The target was a recombinase family protein from Brevibacillus.

Target sequence: MKMIGVYSRTATKDEEAIKLQKEKCLMLIEKGRKVIFFTDNGVSGLENDRDGIAAMFEVARHNALERVIAVEPSRFSRDTNELSRIESDLRKYGVIIQYADTSTSDTVLLH

Starting minibinder sequence: MTIEELAIEVLKKYPNGVEIGLLDELAKILKRDKEDGKLYLIEVDEDGNENIYEITDEEAEYMLQ

Computed backbone of the complex, before any changes:
């Protein structure tokens, strides 16, 4: 069974902020699912080379990621062009994208 | 490669950016330590205390099944 990804990022190292993002995203996941956390703690949303993002795409390209959840789109990138590329590439790999802050109730009910 | 084998490989390749949660018990996390290169299981008990155990690749794959 494919894994569910949770992506978290802060611009400065902040373990409590990362934990809060993870907790918000976990609320959208049913029990018994395997969850993989991709984390870029203390990494600017304008940086090009992020280990959490790289790991996420590695799992996605192996067809092992059902969906990825972040609290809101700027977690992936603060550059709107890069954000669009990330979202497009995830969808190309068949990965569903969810955002915990903007559509959580409606998205959860559709599952 | 199985999804379990992939997860272990990704944990090793990206030690700063990847953790795996065992959602049947949300208090169990698999993580690779960058400094020593070993896999660890981190468990949070009922009182909120973290207990950390070194585990092998084989043990981690079994736990992910």
């Amino acid at each position: 069974m494919k894994m569910i990804g949770v992506y978290s990022r802060t611009a400065t190292k902040d373990e409590e902020a990362i934990k809060l993002q993870k907790e918000k995203c976990l609320m959208l996941i049913e029990k018994g699912r395997k969850v993989i956390f991709f984390t870029d703690n203390g990494v600017s949303g304008l940086e090009n080379d992020r280990d959490g993002i790289a790991a996420m795409f590695e799992v996605a390209r192996h067809n092992a990621l059902e969906r990825v959840i972040a609290v809101e789109p700027s977690r992936f990138s603060r550059d709107t062009n890069e954000l669009s590329r990330i979202e497009s590439d995830l969808r190309k790999y068949g990965v569903i994208i969810q955002y915990a802050d903007t559509s959580t109730s409606d998205t959860v009910l559709l599952h | 490669m199985t999804i379990e084998e992939l997860a272990i490989e990704v944990l090793k390749k990206y030690p700063n950016g990847v953790e795996i949660g065992l959602l049947d018990e949300l208090a169990k996390i698999l993580k690779r330590d960058k400094e020593d290169g070993k896999l660890y299981l981190i468990e949070v008990d009922e009182d909120g205390n973290e207990n950390i155990y070194e585990i092998t690749d084989e043990e981690a794959e079994y736990m992910l099944q």

All complexes were modeled, and the binding outcomes drawn from them are predictions rather than measurements.

The first variant changed the binder from K to Y at position 13 and I to W at position 20. K13, in the first helix, had formed a salt bridge with target E58, while I20, in the first strand, had rested against target I36. Our model suggested that the pair hindered recognition of the target. W20 reached target M3 and K34 as well as I36, but Y13 found no stable partner, and binder Y14 lost its hydrogen bond to target E58. The lost polar contacts may have outweighed the larger ring's reach, and the starting sequence remained the working design.

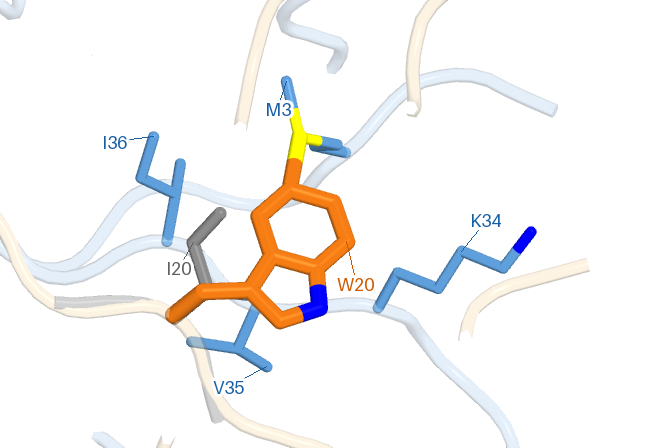
I to W at position 20, with the old side chain in gray, the new one in orange, and target M3, K34, V35 and I36 in blue. Each close-up shows one of several predicted models, with close polar atoms joined by dashes; a bond that most other predictions lack is treated as absent in the text.

Next came V to M at position 10, where the helical valine had touched target V59. Predicted binding went up. M10 lay against both E58 and V59 of the target, and along the strand, binder L22 gained contact with target K34 and binder L23 a backbone hydrogen bond with target R33. The longer, flexible side chain probably fitted the target helix better and may have helped the strand settle. M10 entered the working design.

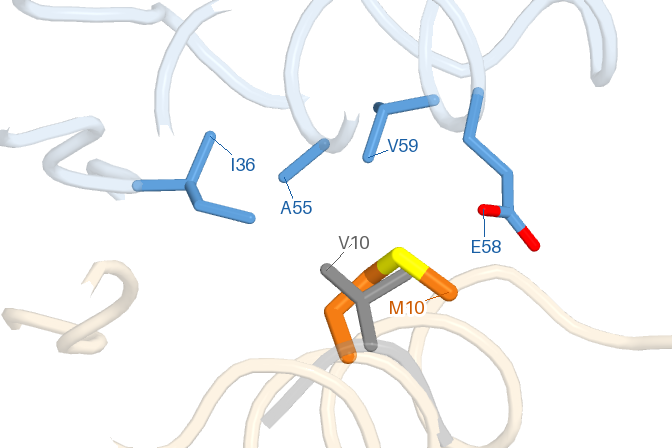
V to M at position 10, with target I36, A55, E58 and V59.

The following variant combined I to F at position 3, E to K at position 4, M to I at position 10 and E to L at position 19. I3 had touched target M3 and A64, and M10 target E58 and V59. E4 and E19 had formed salt bridges with target K34 and K22, respectively, with E19 also lying against target F37. The takeaway was that predicted binding deteriorated sharply. The binder could not be placed reliably, so there were no new contacts to read. Removing the acidic partners of both lysines was a plausible cause, though no mutation was tested alone. None was kept.

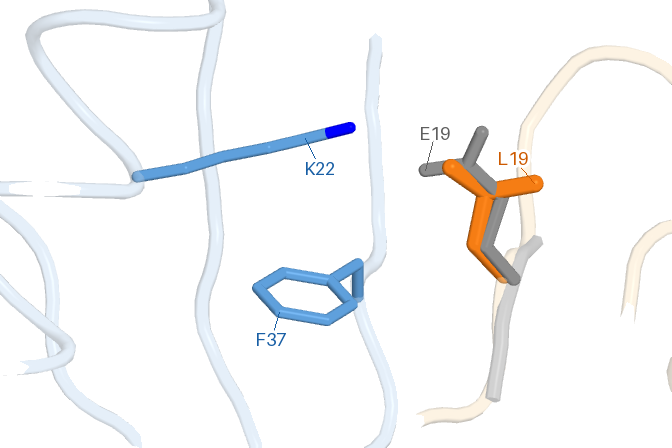
E to L at position 19, with target K22 and F37.

Another variant made M to V at position 10, E to Y at position 19, L to G at position 22 and D to E at position 36. M10 and E19 had the contacts just described, L22 had leaned on target K34, and the loop residue D36 had no lasting partner. With these in place, predicted binding fell steeply, and the working design stood. Again no dependable arrangement emerged. Valine undid the earlier gain, tyrosine could not supply a salt bridge, and glycine may have loosened the strand, but their shares could not be separated.

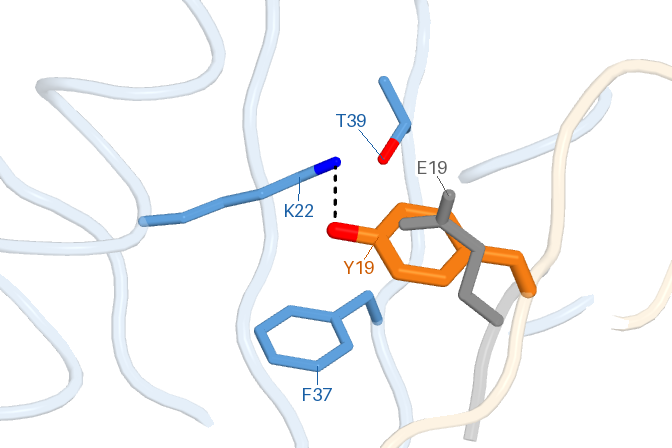
E to Y at position 19, with target K22, F37 and T39.

G to N at position 17 was then paired with G to A at position 21. These glycines had made only backbone hydrogen bonds, to target T39 and V35, respectively. Our model suggested that the mutations enhanced recognition. Both bonds survived, and N17, in the loop before the first strand, added hydrogen bonds to target D40 and the T39 backbone while touching target D51 and G52. A21 met target F37. Elsewhere, binder I3, M10 and L64 gained contact with target K2, A55 and K34, in that order. Replacing the glycines likely added useful surface without disturbing the strand pairing, and both mutations were carried forward.

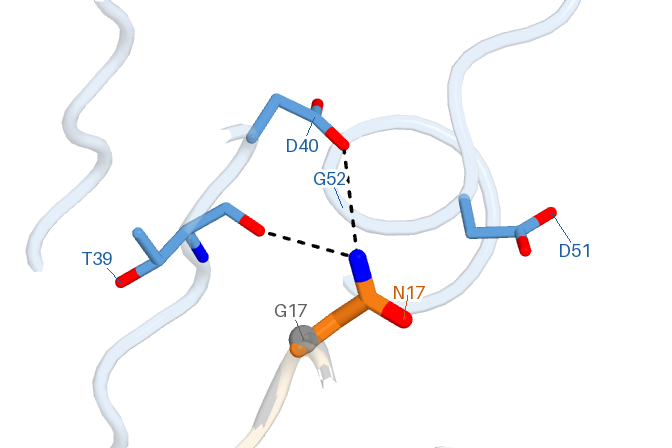
G to N at position 17, with target T39, D40, D51 and G52.

The next variant carried I to L at position 3, A to V at position 21, L to W at position 23 and D to W at position 24. I3 had touched target K2 and M3, A21 had met target V35 and F37, and D24 had grazed target G32. L23 had nestled against target L26, I29 and V35, with backbone bonds to target G32 and R33. Predicted binding went down. L3 touched target M3 and A64, V21 target V35 and F37, and W24 target E30 and K31, but W23 held no steady contact. Tryptophan may have been too bulky for the hydrophobic patch that leucine had occupied. The set was dropped.

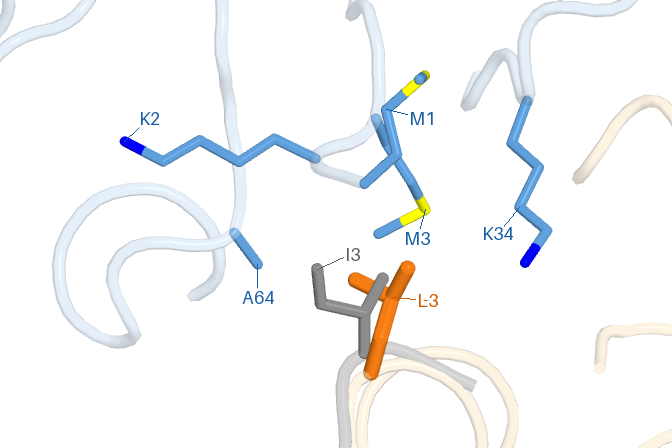
I to L at position 3, with target M1, K2, M3, K34 and A64.

A to S at position 7 came with I to T at position 52. A7 had sat against target M3, while I52, in the fourth strand, had no regular target contact. The takeaway here was that predicted binding held about steady. S7 only brushed target M3, T52 stayed off the interface, and binder I3 traded target K2 for A64. These small shifts apparently mattered little, and the working design was unchanged.

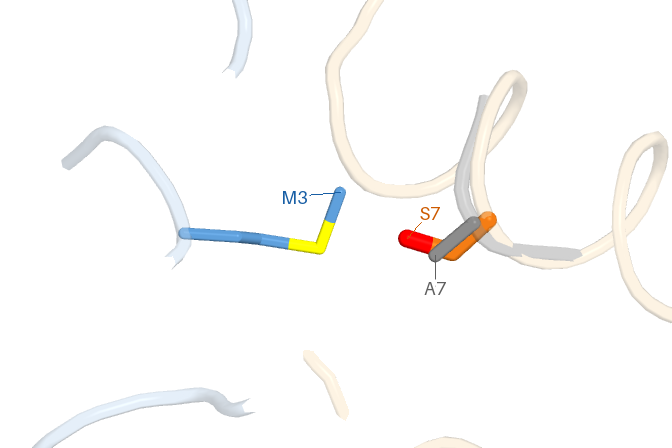
A to S at position 7, with target M3.

A further variant made E to K at position 9, I to V at position 20, L to F at position 30 and E to I at position 43. Of the old residues, only I20 had engaged the target, at I36. With these in place, predicted binding rose. V20 still rested on target I36, K9 skimmed target E58, and F30 and I43 made no steady contact, while binder A21 lost its contact with target F37. The contacts did not explain the gain, although a more favorable charge near target E58 or a steadier binder fold could have contributed. All four joined the working design.

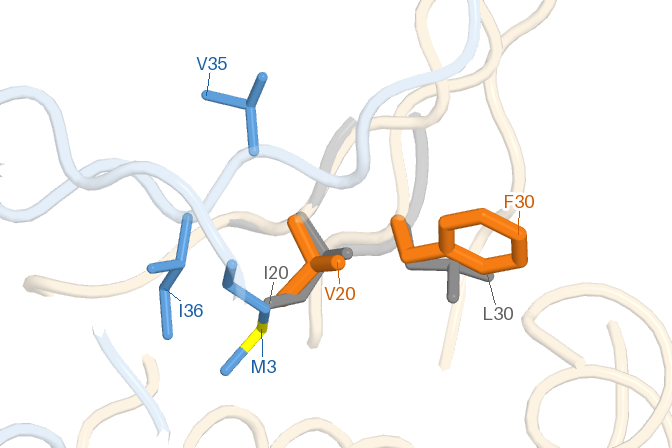
I to V at position 20 and L to F at position 30, with target M3, V35 and I36.

Two loop mutations followed, D to K at position 24 and D to E at position 36. D24 had only grazed target K31 and G32, and D36 had no stable partner. Our model suggested that the pair greatly hindered recognition, so neither was kept. K24 grazed the same residues and E36 stayed unengaged, while binder I3 gained target A64 and binder M10 gained target I36. Nothing in those contacts accounted for so large a loss. Repulsion between the new lysine and target K31 was one possibility.

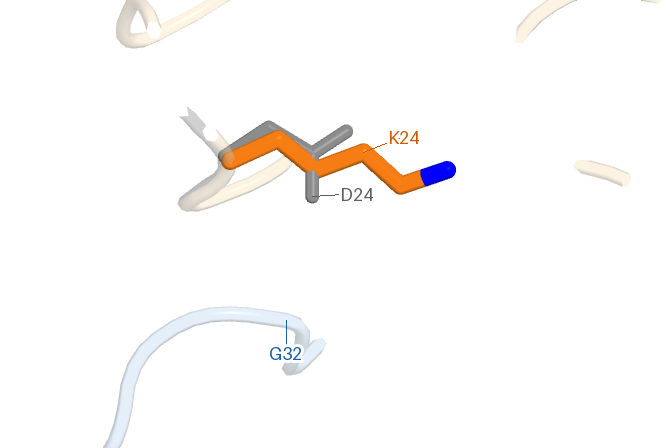
D to K at position 24, with target G32.

In the helices, the next variant changed E to W at position 4, L to Y at position 6, A to I at position 7 and L to K at position 64. Target K34 had been held by a salt bridge from E4 and a hydrogen bond from the L64 backbone. L6 had lain against target V59 and H62, and A7 had lightly touched target M3. Predicted binding went down substantially, and the variant was set aside. Y6 kept the leucine's partners and I7 pressed on target M3, but W4 and K64 had no lasting contacts. Binder I3 also lost target M3, and binder L23 lost target L26. Releasing target K34 and crowding the helix face may both have been costly.

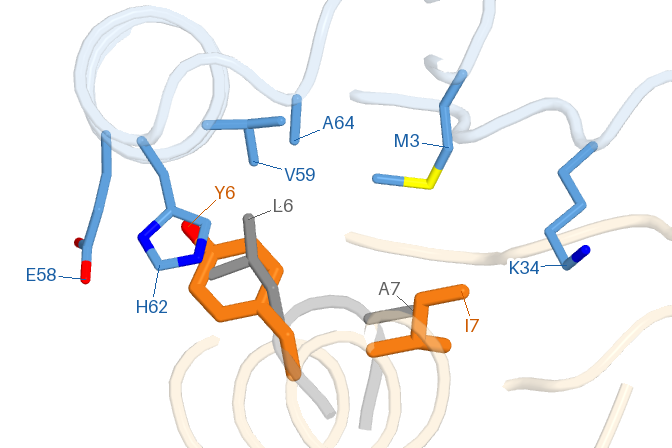
L to Y at position 6 and A to I at position 7, with target M3, K34, E58, V59, H62 and A64.

A to S at position 7 returned, now with A to I at position 27. A7 had been in faint contact with target M3, and A27, in the second strand, had no steady partner. The takeaway for this pair was that predicted binding improved. S7 still only brushed target M3 and I27 stayed off the interface, so the contacts offered no explanation. Isoleucine favors strands and might have stabilized the binder, which would fit the earlier neutral result with serine, but it was never tested alone. Both mutations were adopted.

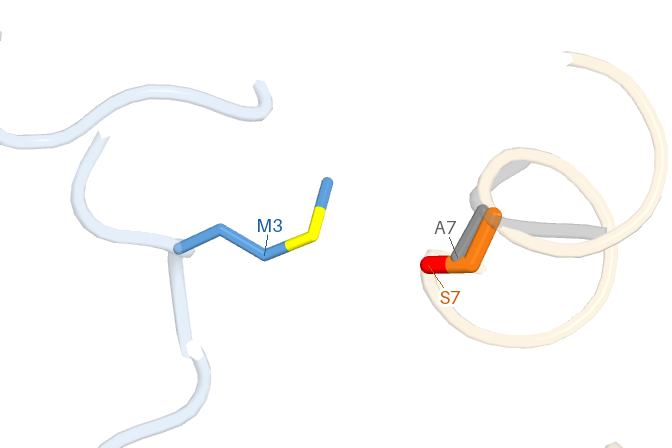
A to S at position 7, shown beside target M3.

E to W at position 25 altered a loop residue that had just reached target K31. With tryptophan in place, predicted binding fell. W25 found no consistent contact. A large aromatic group with nothing on the target to lean against may have suited this loop poorly, and E25 was retained.

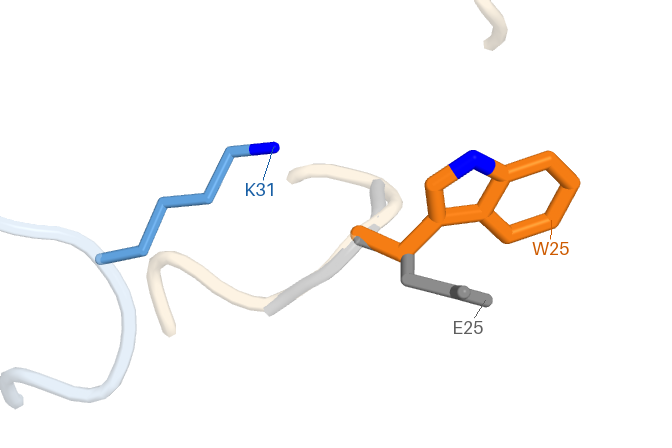
E to W at position 25, with target K31.

On the first strand, E to V at position 19 was combined with L to F at position 22. E19 had formed the salt bridge to target K22 and lain against target F37, and L22 had touched target K34. Our model suggested that these mutations hindered recognition. V19 preserved the backbone bond and packing with target F37 but lost the salt bridge, while F22 spread over target G32, R33 and K34. The missing charge pair was a likely cause, consistent with both earlier replacements of E19, though each came with other mutations. The working design stood.

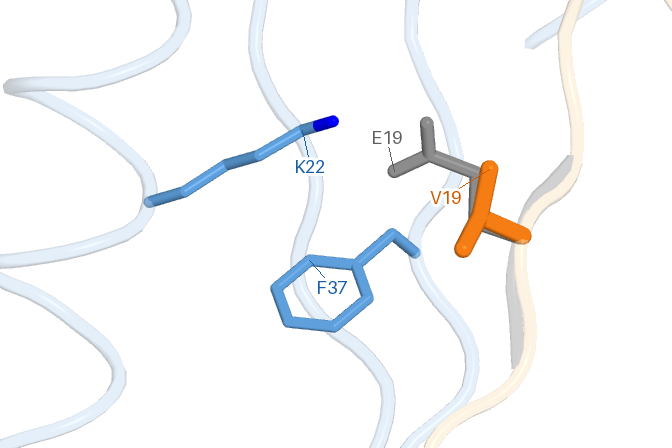
E to V at position 19, with target K22 and F37.

K to R at position 13 was tried with E to K at position 25. K13 had packed against target E58 in a salt bridge, and E25 had skimmed target K31. Predicted binding more or less stayed put. R13 reproduced the lysine's contacts, and K25 had no stable partner. Either basic residue seemed adequate opposite target E58, and the tolerance of K25 suggested that the earlier tryptophan result involved more than losing an acid. Neither mutation was carried forward.

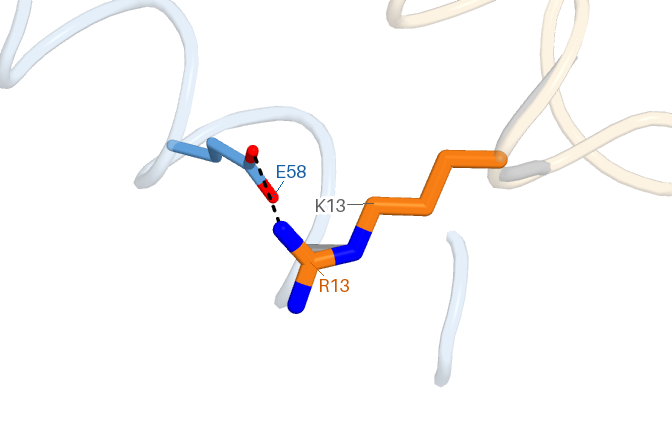
K to R at position 13, with target E58.

Another variant made M to V at position 10, Y to N at position 14, A to G at position 21 and K to T at position 38. M10 had covered target A55, E58 and V59, while Y14 had touched target D51 and A55 and hydrogen-bonded to target E58. A21 had made a backbone bond to target V35, and K38 had no regular contact. The takeaway was that predicted binding deteriorated. V10 reached only target V59, N14 scarcely met target A55 and E58, and binder K13 no longer packed against target E58. G21 kept the backbone bond, and T38 remained unengaged. Shorter side chains probably left the target helix less well covered, and the set was not adopted.

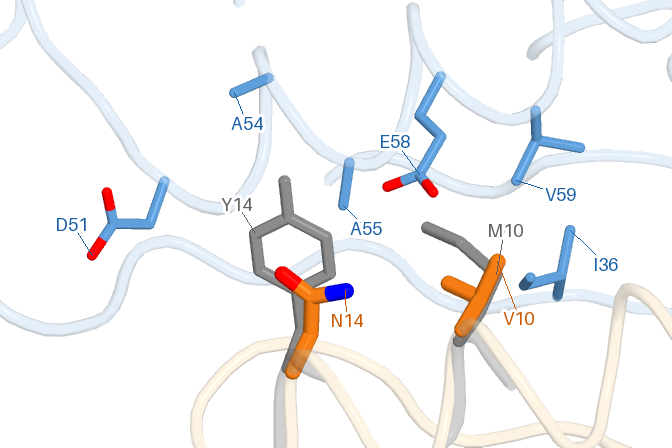
M to V at position 10 and Y to N at position 14, with target I36, D51, A54, A55, E58 and V59.

N to H at position 17 was combined with A to W at position 21, L to D at position 23 and E to Q at position 25. N17 had engaged target T39, D40 and D51, A21 had bonded to target V35, and E25 had brushed target K31. L23 had occupied the patch at target L26, I29 and V35. With these in place, predicted binding fell, leaving the working design unchanged. H17 kept the asparagine's contacts, W21 added target L26 and F37, and Q25 had no steady partner. D23 lost both the hydrophobic patch and the backbone bonds to target G32 and R33. A charged residue at this nonpolar site was the likeliest liability.

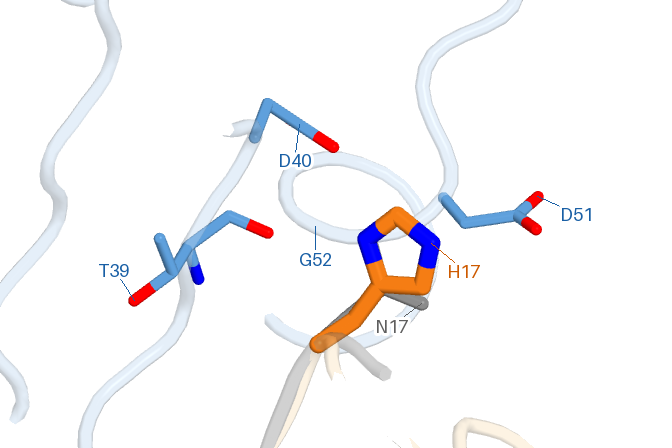
N to H at position 17, with target T39, D40, D51 and G52.

The best design overall was the working design formed when S7 and I27 were added to K9, M10, N17, V20, A21, F30 and I43. It was predicted to bind far better than the start, and its interface was modeled with confidence.

Final sequence: MTIEELSIKMLKKYPNNVEVALLDELIKIFKRDKEDGKLYLIIVDEDGNENIYEITDEEAEYMLQ

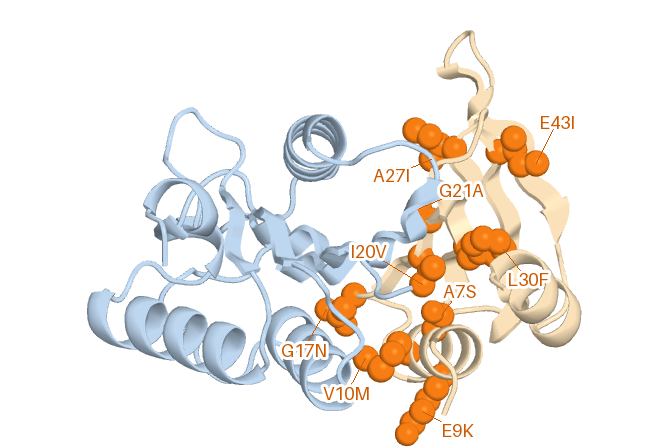
The whole final complex, with the target in pale blue, the binder in pale orange, and side chains that differ from the start as orange spheres.

The predictions favored a binder that paired a strand with the target backbone from G32 to T39 and laid a helix against target A55 to H62. Along that strand, they favored hydrophobic V18 and V20 over target I36, an acid at position 19 facing target K22, and leucines at positions 22 and 23, the latter against target L26, I29 and V35. Asparagine at position 17, bonding to target T39 and D40, and alanine at position 21 were jointly preferred to glycines. On the helical side, methionine at position 10 was the only gain traced to a single mutation. The favored designs surrounded it with aliphatic I3 and L6, a small residue at position 7, and a basic residue at position 13 that engaged target E58 alongside Y14. They also retained E4 and L64, with the L64 backbone bonding to target K34.

The predictions disfavored variants that removed the acid at position 19, put tryptophan or aspartate at position 23, shortened positions 10 and 14, or crowded the first helix while releasing target K34. Tryptophan at position 25 and the pairing of K24 with E36 also lowered predicted binding, so loops with little target contact were not free to vary. Most of these preferences came from combined mutations and were less certain for any one position than for the set.